# Side chains at the interface of a minibinder and an M91 metallopeptidase

The target is an M91 family zinc metallopeptidase from Gammaproteobacteria: MTIQVIGVNGLSDLQAALYFDSAKTYLSQSNLAAFLISQLEAIPEVLTIKVEVSPNNSCNDNWASSQGTAGTITWNIASRLQVTENPVSRPTAYPFSHMLSTLRPQRRDELSPALILMHEMGHACQAMSGANQDEMLNENRNQDGTLNILAIENINVQAIENTVAMELSEAGCREGIRWDYLDAKALQSR

The starting design is a 63-residue minibinder: MKELRMMKIFLLIAVIEFKLEKLYKKLKKAKSKKEKKEIKKEIKKLKKKRNKLEEAFEEVEKE

Backbone model:
Amino acid sequence: MTIQVIGVNGLSDLQAALYFDSAKTYLSQSNLAAFLISQLEAIPEVLTIKVEVSPNNSCNDNWASSQGTAGTITWNIASRLQVTENPVSRPTAYPFSHMLSTLRPQRRDELSPALILMHEMGHACQAMSGANQDEMLNENRNQDGTLNILAIENINVQAIENTVAMELSEAGCREGIRWDYLDAKALQSR
Amino acid sequence: MKELRMMKIFLLIAVIEFKLEKLYKKLKKAKSKKEKKEIKKEIKKLKKKRNKLEEAFEEVEKE
């Protein structure tokens, strides 16, 4: 298994796996998300996803594979639930329906915790595929040859996040979209 | 590795799809024939790149 899911900050590994499986189920309504996740699961390099529930602002810092790995993501699923809205219990199937609703956007101009996770997995895809170095994406490199972080973030948003958000919206979900990485803060602050 | 190459090609196609959507919206708002012609030229260029990437994806998938 090349995606390793662990619980941190009071979450068990079993709870972390359930949250990740719920996010994957939600995201898989997008063809792009389903495909990219399946490729990350198929490669030998391990992507580690640390799942947490924290009252503080979390860093979803998911840069860059280290030697022999696909990188590490820290995914805080609770901060949005505490700051913007209380989750509403749904009358449908008890465990999966409730977990899916807590991971979905609460407002039309909001990025869900699941889509935020997909954005971070998108960075693993960019790194592992060599897309950051591809000639067709010259904007990913500064004139001195180093990586342009903002350009890499904008490509993630434009190619991965927005595509997944639009495909989820076509499936009836309420994901927000943004044109550029920095515009996402304006959409989330509304 | 097949997975990494497929992943890269899919990402490049997704970038093109996003750029095409922006260009179609820009074309709809364009007022002049000169601006419309320039936008259509870029759309055609991106579609050609997309077709080549789709062919490449199919070849890698068969490996």

The site is mostly helical. The binder's first helix runs from the target's Ile43 and Pro44, past Phe35 and Cys125, toward Met136, Ala159 and Trp179, while its second helix touches Phe35 and Met136. The contacts are largely hydrophobic, with a salt bridge between binder Lys8 and target Asp134.

All structures and outcomes here are computed, and none has been confirmed by experiment. Each mutant is compared with the working design, the best found up to that point.

## 1. Positions 3 and 11

This mutant has isoleucine in place of Glu3 and tryptophan in place of Leu11, both in the binder's first helix. Glu3 touches the target's Gln39, Ala42 and Ile43, and Leu11 its Leu36, Cys125 and Ile160.

Computed binding goes down, and both swaps are dropped. No reliable bound structure emerges. Tryptophan may be too bulky here, but the two effects cannot be separated.

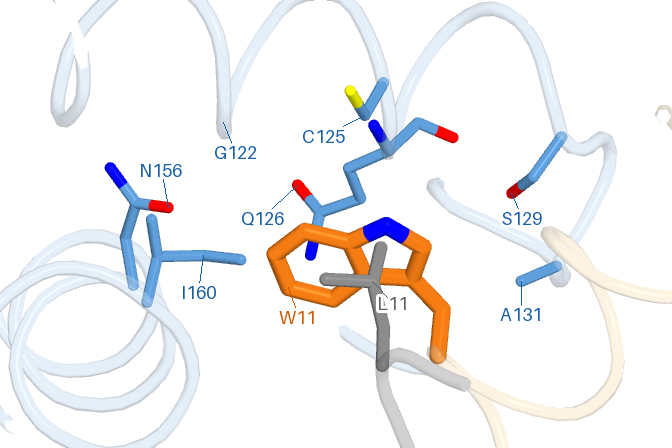
Tryptophan in place of Leu11 near Cys125, Gln126 and Ile160, with the old side chain gray, the new one orange and target residues blue. Here and below, any dashes link polar atoms that lie close in one sampled model; the text goes by what most predictions agree on, which may be fewer bonds.

## 2. Position 7

Leucine goes in place of Met7, a first-helix residue lying against the target's Gln39, Cys125 and Ser129.

The swap is predicted to impair binding and is set aside. The binder's placement becomes uncertain. Both side chains are hydrophobic, so methionine's longer, unbranched shape may be what fits.

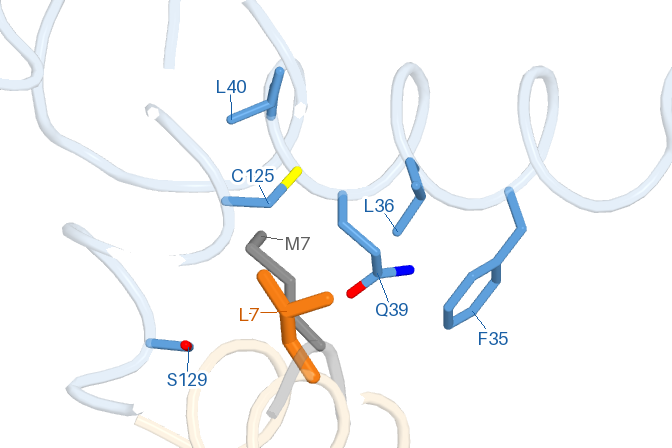
Leucine in place of Met7, with the target's Gln39, Cys125 and Ser129.

## 3. Position 11

Here the binder has isoleucine in place of Leu11, which contacts the target's Leu36, Cys125 and Ile160.

Computed binding goes up, and this mutant becomes the working design. Ile11 keeps the target's Cys125 and Ile160 and trades Leu36 for Ala131. Binder Lys8 and Val15 gain target Gly130 and Met136 respectively, while binder Glu3 and Leu12 lose Ile43 and Leu137. Isoleucine is the same size as leucine but branches nearer the backbone, which probably suits this pocket.

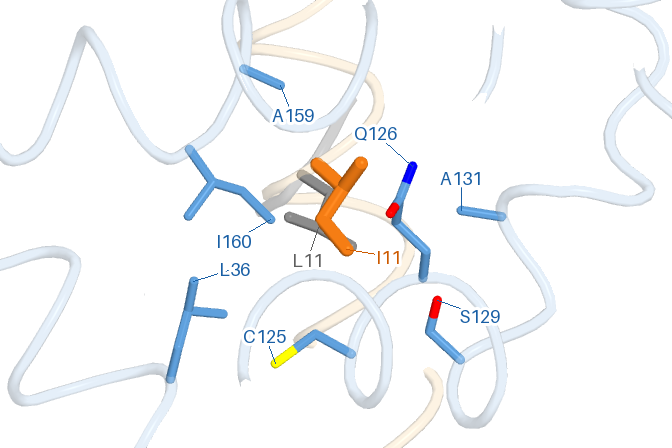
Isoleucine in place of Leu11, among the target's Leu36, Cys125, Ala131 and Ile160.

## 4. Position 1

Serine goes in place of Met1, which rests on the target's Ile43 and Pro44 from the loop at the binder's tip.

Predicted binding is essentially unchanged, so methionine stays. Ser1 only grazes the target's Ile43, which binder Glu3 now touches again. The terminal contact seems to contribute little.

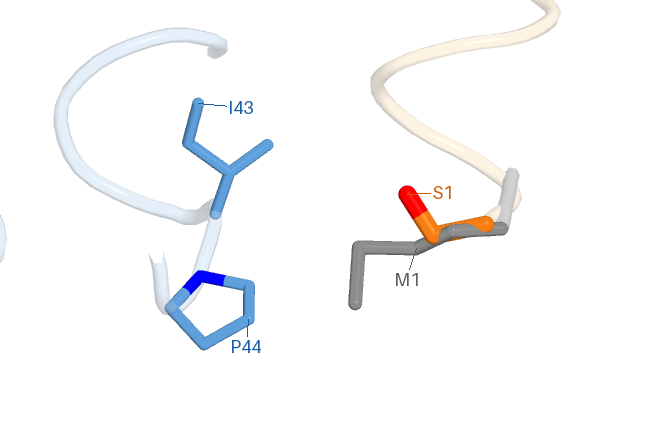
Serine in place of Met1, beside the target's Ile43 and Pro44.

## 5. Position 4

The next mutant has glutamine in place of Leu4, an early first-helix residue touching the target's Ile43, Met128 and Ser129.

Computed binding goes down, and leucine is kept. Gln4 reaches only the target's Ile43, and the binder shifts, taking its Met1 off Ile43 and Pro44. A polar amide is probably a poor cover for this largely hydrophobic patch.

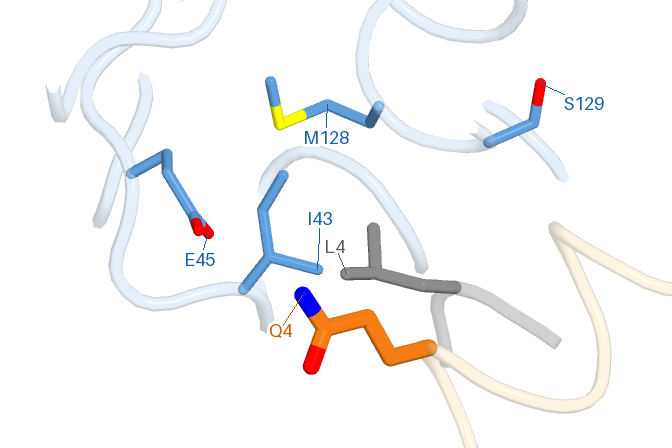
Glutamine in place of Leu4, near the target's Ile43, Met128 and Ser129.

## 6. Position 15

Threonine goes in place of Val15, which meets the target's Met136 from the middle of the first helix.

This is predicted to impair binding, so valine remains. Thr15 touches the target's Leu137 instead. Threonine has nearly valine's shape with a hydroxyl replacing a methyl, so the likely cost is polarity among hydrophobic neighbors.

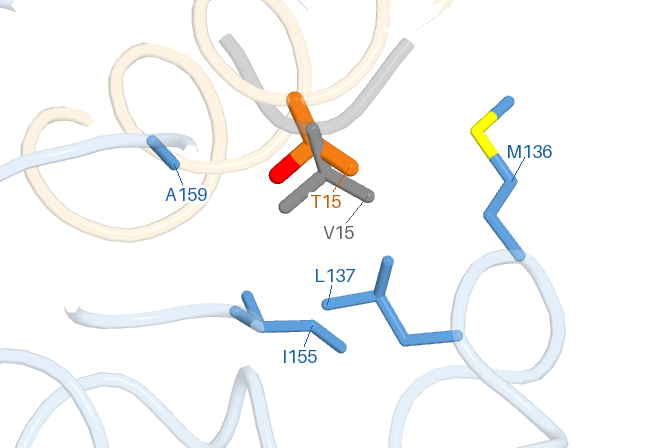
Threonine in place of Val15, with the target's Met136 and Leu137.

## 7. Position 11

The binder now receives phenylalanine in place of Ile11, whose target neighbors are Cys125, Ala131 and Ile160.

Computed binding goes down, and the swap is discarded. Phe11 keeps those neighbors and adds the target's Gln126, but binder Lys8 loses Gly130 and Ala131, and binder Val15 loses Met136. The large ring may make room for itself at the expense of packing along the helix.

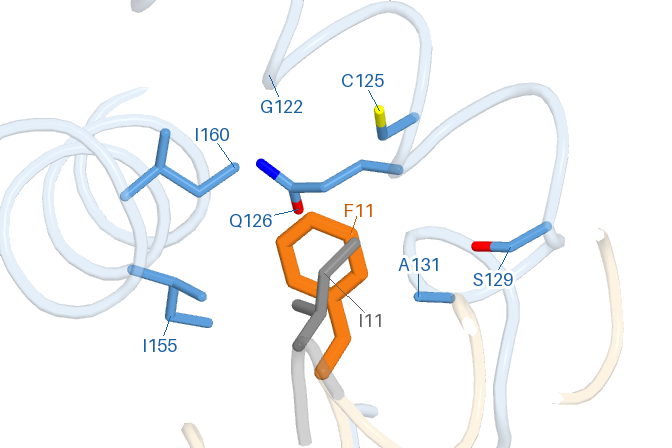
Phenylalanine in place of Ile11, among the target's Cys125, Gln126, Ala131 and Ile160.

## 8. Positions 4 and 12

This mutant combines histidine in place of Leu4 with methionine in place of Leu12. On the target, Leu4 touches Ile43, Met128 and Ser129, and Leu12 touches Asp134 and Met136.

The pair is predicted to impair binding and is not kept. His4 holds the target's Ile43 and Met128 and hydrogen-bonds to its Glu45, while Met12 retains only Met136. Binder Lys8 and Val15 lose the same contacts as in the previous mutant. The new hydrogen bond apparently cannot offset the lost packing, though neither swap can be blamed individually.

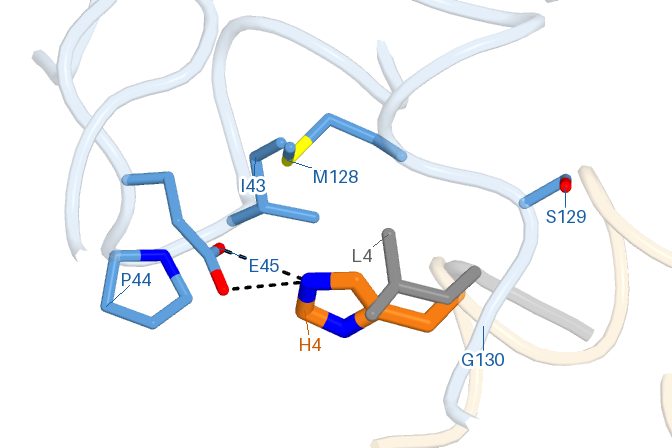
Histidine in place of Leu4, near the target's Ile43, Glu45 and Met128.

## 9. Positions 10 and 35

The binder takes valine in place of Phe10 and asparagine in place of Glu35. Phe10 lies on the target's Leu32 and Phe35, whereas Glu35, in the binder's second helix, has no consistent contact with the target.

Computed binding goes up sharply, and both swaps enter the working design. Val10 touches just the target's Phe35, and binder Asn35 stays off the interface. Binder Glu3 and Leu12 regain target Ile43 and Leu137 respectively. A smaller residue at position 10 may let the helix settle better, but neither swap is tested alone, so the gain belongs to the pair.

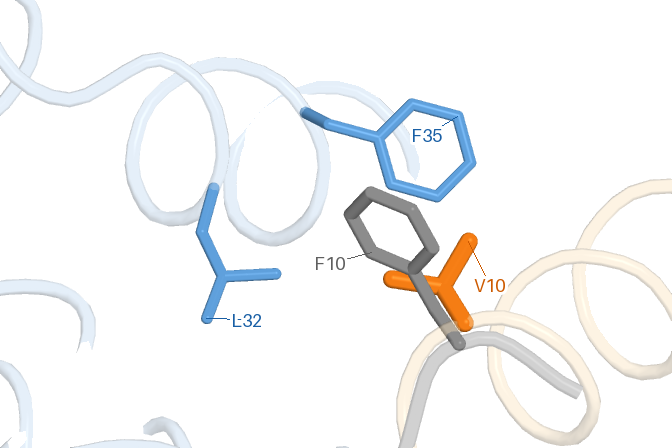
Valine in place of Phe10, beside the target's Leu32 and Phe35.

## 10. Position 11

Leucine goes in place of Ile11, restoring the binder's original residue. Ile11 currently touches the target's Cys125, Gln126, Ala131 and Ile160.

Computed binding goes down, so isoleucine stays. Leu11 recovers the target's Leu36 and gives up Ala131. This mirrors mutant 3 and supports the idea that branching position matters here.

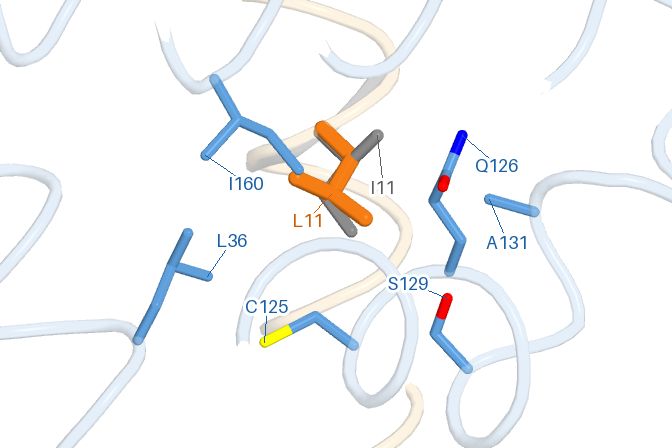
Leucine in place of Ile11, with the target's Leu36, Cys125, Ala131 and Ile160.

## 11. Positions 4 and 8

This mutant has alanine in place of Leu4 and tyrosine in place of Lys8. Leu4 covers the target's Ile43 and Met128. Lys8 runs along its Ser129, Gly130 and Ala131 and forms the salt bridge with Asp134.

Together the swaps are predicted to impair binding, and both are dropped. Ala4 merely brushes the target's Met128 and Ser129, while Tyr8 touches Ala131 and hydrogen-bonds to Asp134. A salt bridge between binder Lys19 and target Glu139 also disappears. Lost hydrophobic bulk, lost charge pairing or both could be responsible.

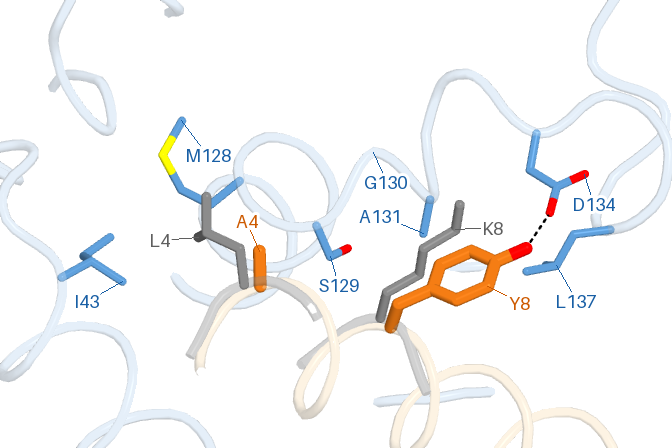
Tyrosine in place of Lys8 and alanine in place of Leu4, with the target's Ile43, Met128, Ala131 and Asp134.

## 12. Positions 3 and 31

Proline goes in place of Glu3, and threonine in place of Lys31. Glu3 touches the target's Gln39, Ala42 and Ile43, while Lys31 sits in a binder loop with no lasting target contact.

Computed binding holds about level, and the working design stands. Pro3 keeps the target's Gln39 and Ile43, and binder Thr31 remains off the interface. Proline is often tolerated in a helix's first turn, where its backbone need not donate a helical hydrogen bond.

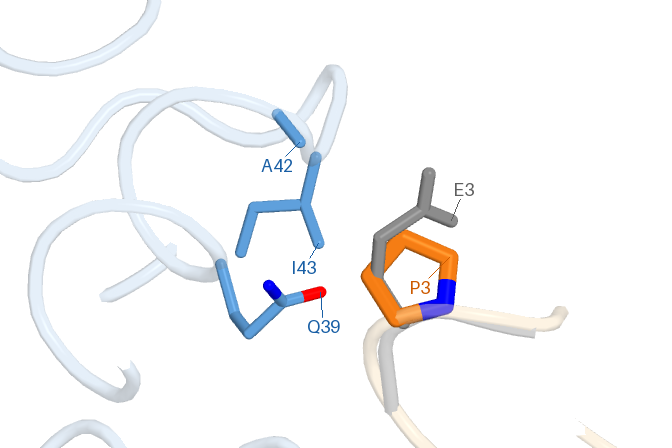
Proline in place of Glu3, near the target's Gln39, Ala42 and Ile43.

## 13. Position 15

The binder gets methionine in place of Val15, which now touches the target's Met136 and Leu137.

Predicted binding hardly moves, and valine is retained. Met15 leaves the target's Met136, keeps Leu137 and reaches Gln158 and Ala159. Taken with the threonine mutant, this suggests that nonpolar character matters more here than length.

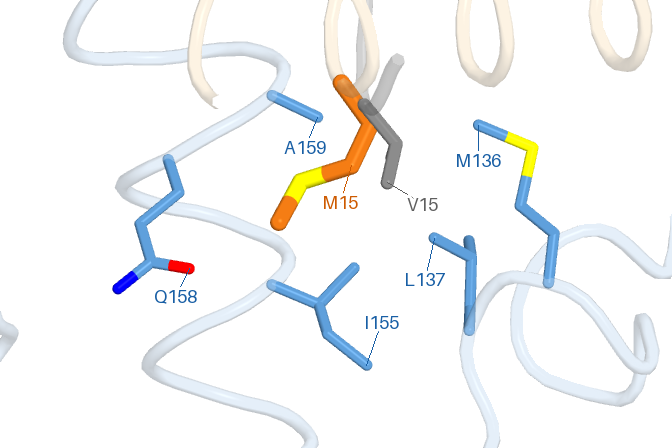
Methionine in place of Val15, among the target's Met136, Leu137, Gln158 and Ala159.

## 14. Positions 3 and 14

Proline in place of Glu3 is now paired with arginine in place of Ala14. Glu3 contacts the target's Gln39, Ala42 and Ile43, and Ala14, midway along the first helix, contacts its Ala159.

Computed binding is much the same, so neither swap is adopted. Pro3 again keeps the target's Gln39 and Ile43, while Arg14 touches Ala159 and adds Thr163. There seems to be room for a long side chain, but the added contact brings no evident benefit.

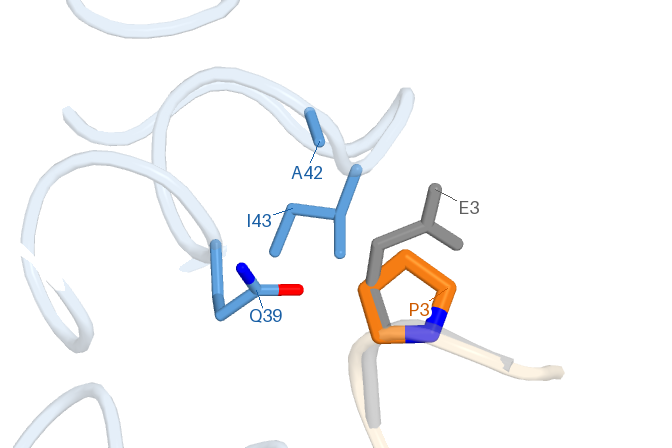
Proline in place of Glu3, with the target's Gln39, Ala42 and Ile43.

## 15. Positions 1 and 10

This mutant carries serine in place of Met1 and tryptophan in place of Val10. Met1 rests on the target's Ile43 and Pro44, and Val10 on its Phe35.

Computed binding goes down, and the mutant is set aside. Ser1 has only a glancing contact with the target's Ile43, while Trp10 spans Leu32 and Phe35, as phenylalanine did. The serine swap alone was neutral in an earlier design, so tryptophan is the likelier cause, perhaps through excess bulk.

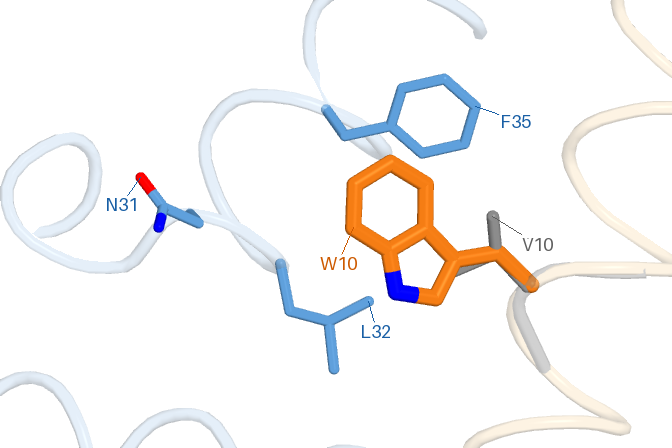
Tryptophan in place of Val10, beside the target's Leu32 and Phe35.

## 16. Position 11

Asparagine goes in place of Ile11, which sits among the target's Cys125, Gln126, Ala131 and Ile160.

The swap is predicted to impair binding severely and is rejected. No dependable bound arrangement is found. An amide in this mostly nonpolar pocket would probably shed water without finding enough hydrogen-bond partners.

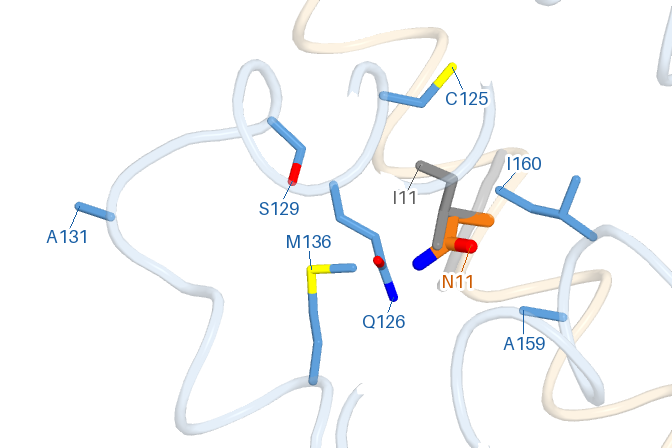
Asparagine in place of Ile11, among the target's Cys125, Gln126, Ala131 and Ile160.

## 17. Position 7

The binder has serine in place of Met7, which by now touches the target's Gln39, Leu40, Ile43 and Cys125.

Computed binding goes down steeply, and methionine stays. The binder has no well-defined position on the target. Small, polar serine would leave this space unfilled, and the leucine mutant suggests that filling it takes reach and flexibility as well as hydrophobicity.

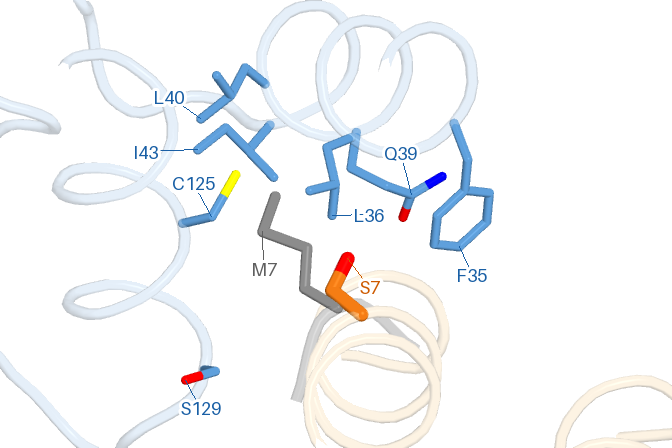
Serine in place of Met7, with the target's Gln39, Leu40, Ile43 and Cys125.

## What the target wants

The best design overall is mutant 9, with isoleucine in place of Leu11, valine in place of Phe10 and asparagine in place of Glu35. Its interface is modelled with confidence, and its predicted binding is far better than the starting design's.

Its sequence is: MKELRMMKIVILIAVIEFKLEKLYKKLKKAKSKKNKKEIKKEIKKLKKKRNKLEEAFEEVEKE

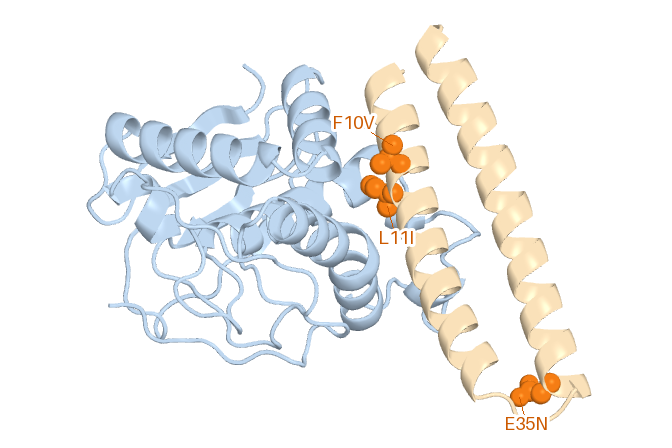
The whole final complex, with the target pale blue, the binder pale orange and the side chains that differ from the start as orange spheres.

The predictions favor a well-fitted hydrophobic face on the binder's first helix, centered on positions 7 and 11. Position 7 does best with flexible methionine, reaching the target's Leu40, Ile43 and Cys125. Position 11 prefers isoleucine, against the target's Cys125, Ala131 and Ile160, to leucine, an aromatic ring or a polar amide.

Around that core, they favor leucine at position 4, over the target's Ile43 and Met128, and nonpolar valine or methionine at position 15, by its Leu137. Compact valine appears to suit position 10, facing the target's Phe35, though it is only seen together with binder Asn35. Binder Lys8, paired with target Asp134, is worth keeping, although it is never changed alone. Binder positions 1, 3 and 14 look more tolerant.

The predictions argue against polar side chains at positions 4, 7, 11 and 15, against large rings at 11 and probably 10, and against assuming that an extra contact means a better fit.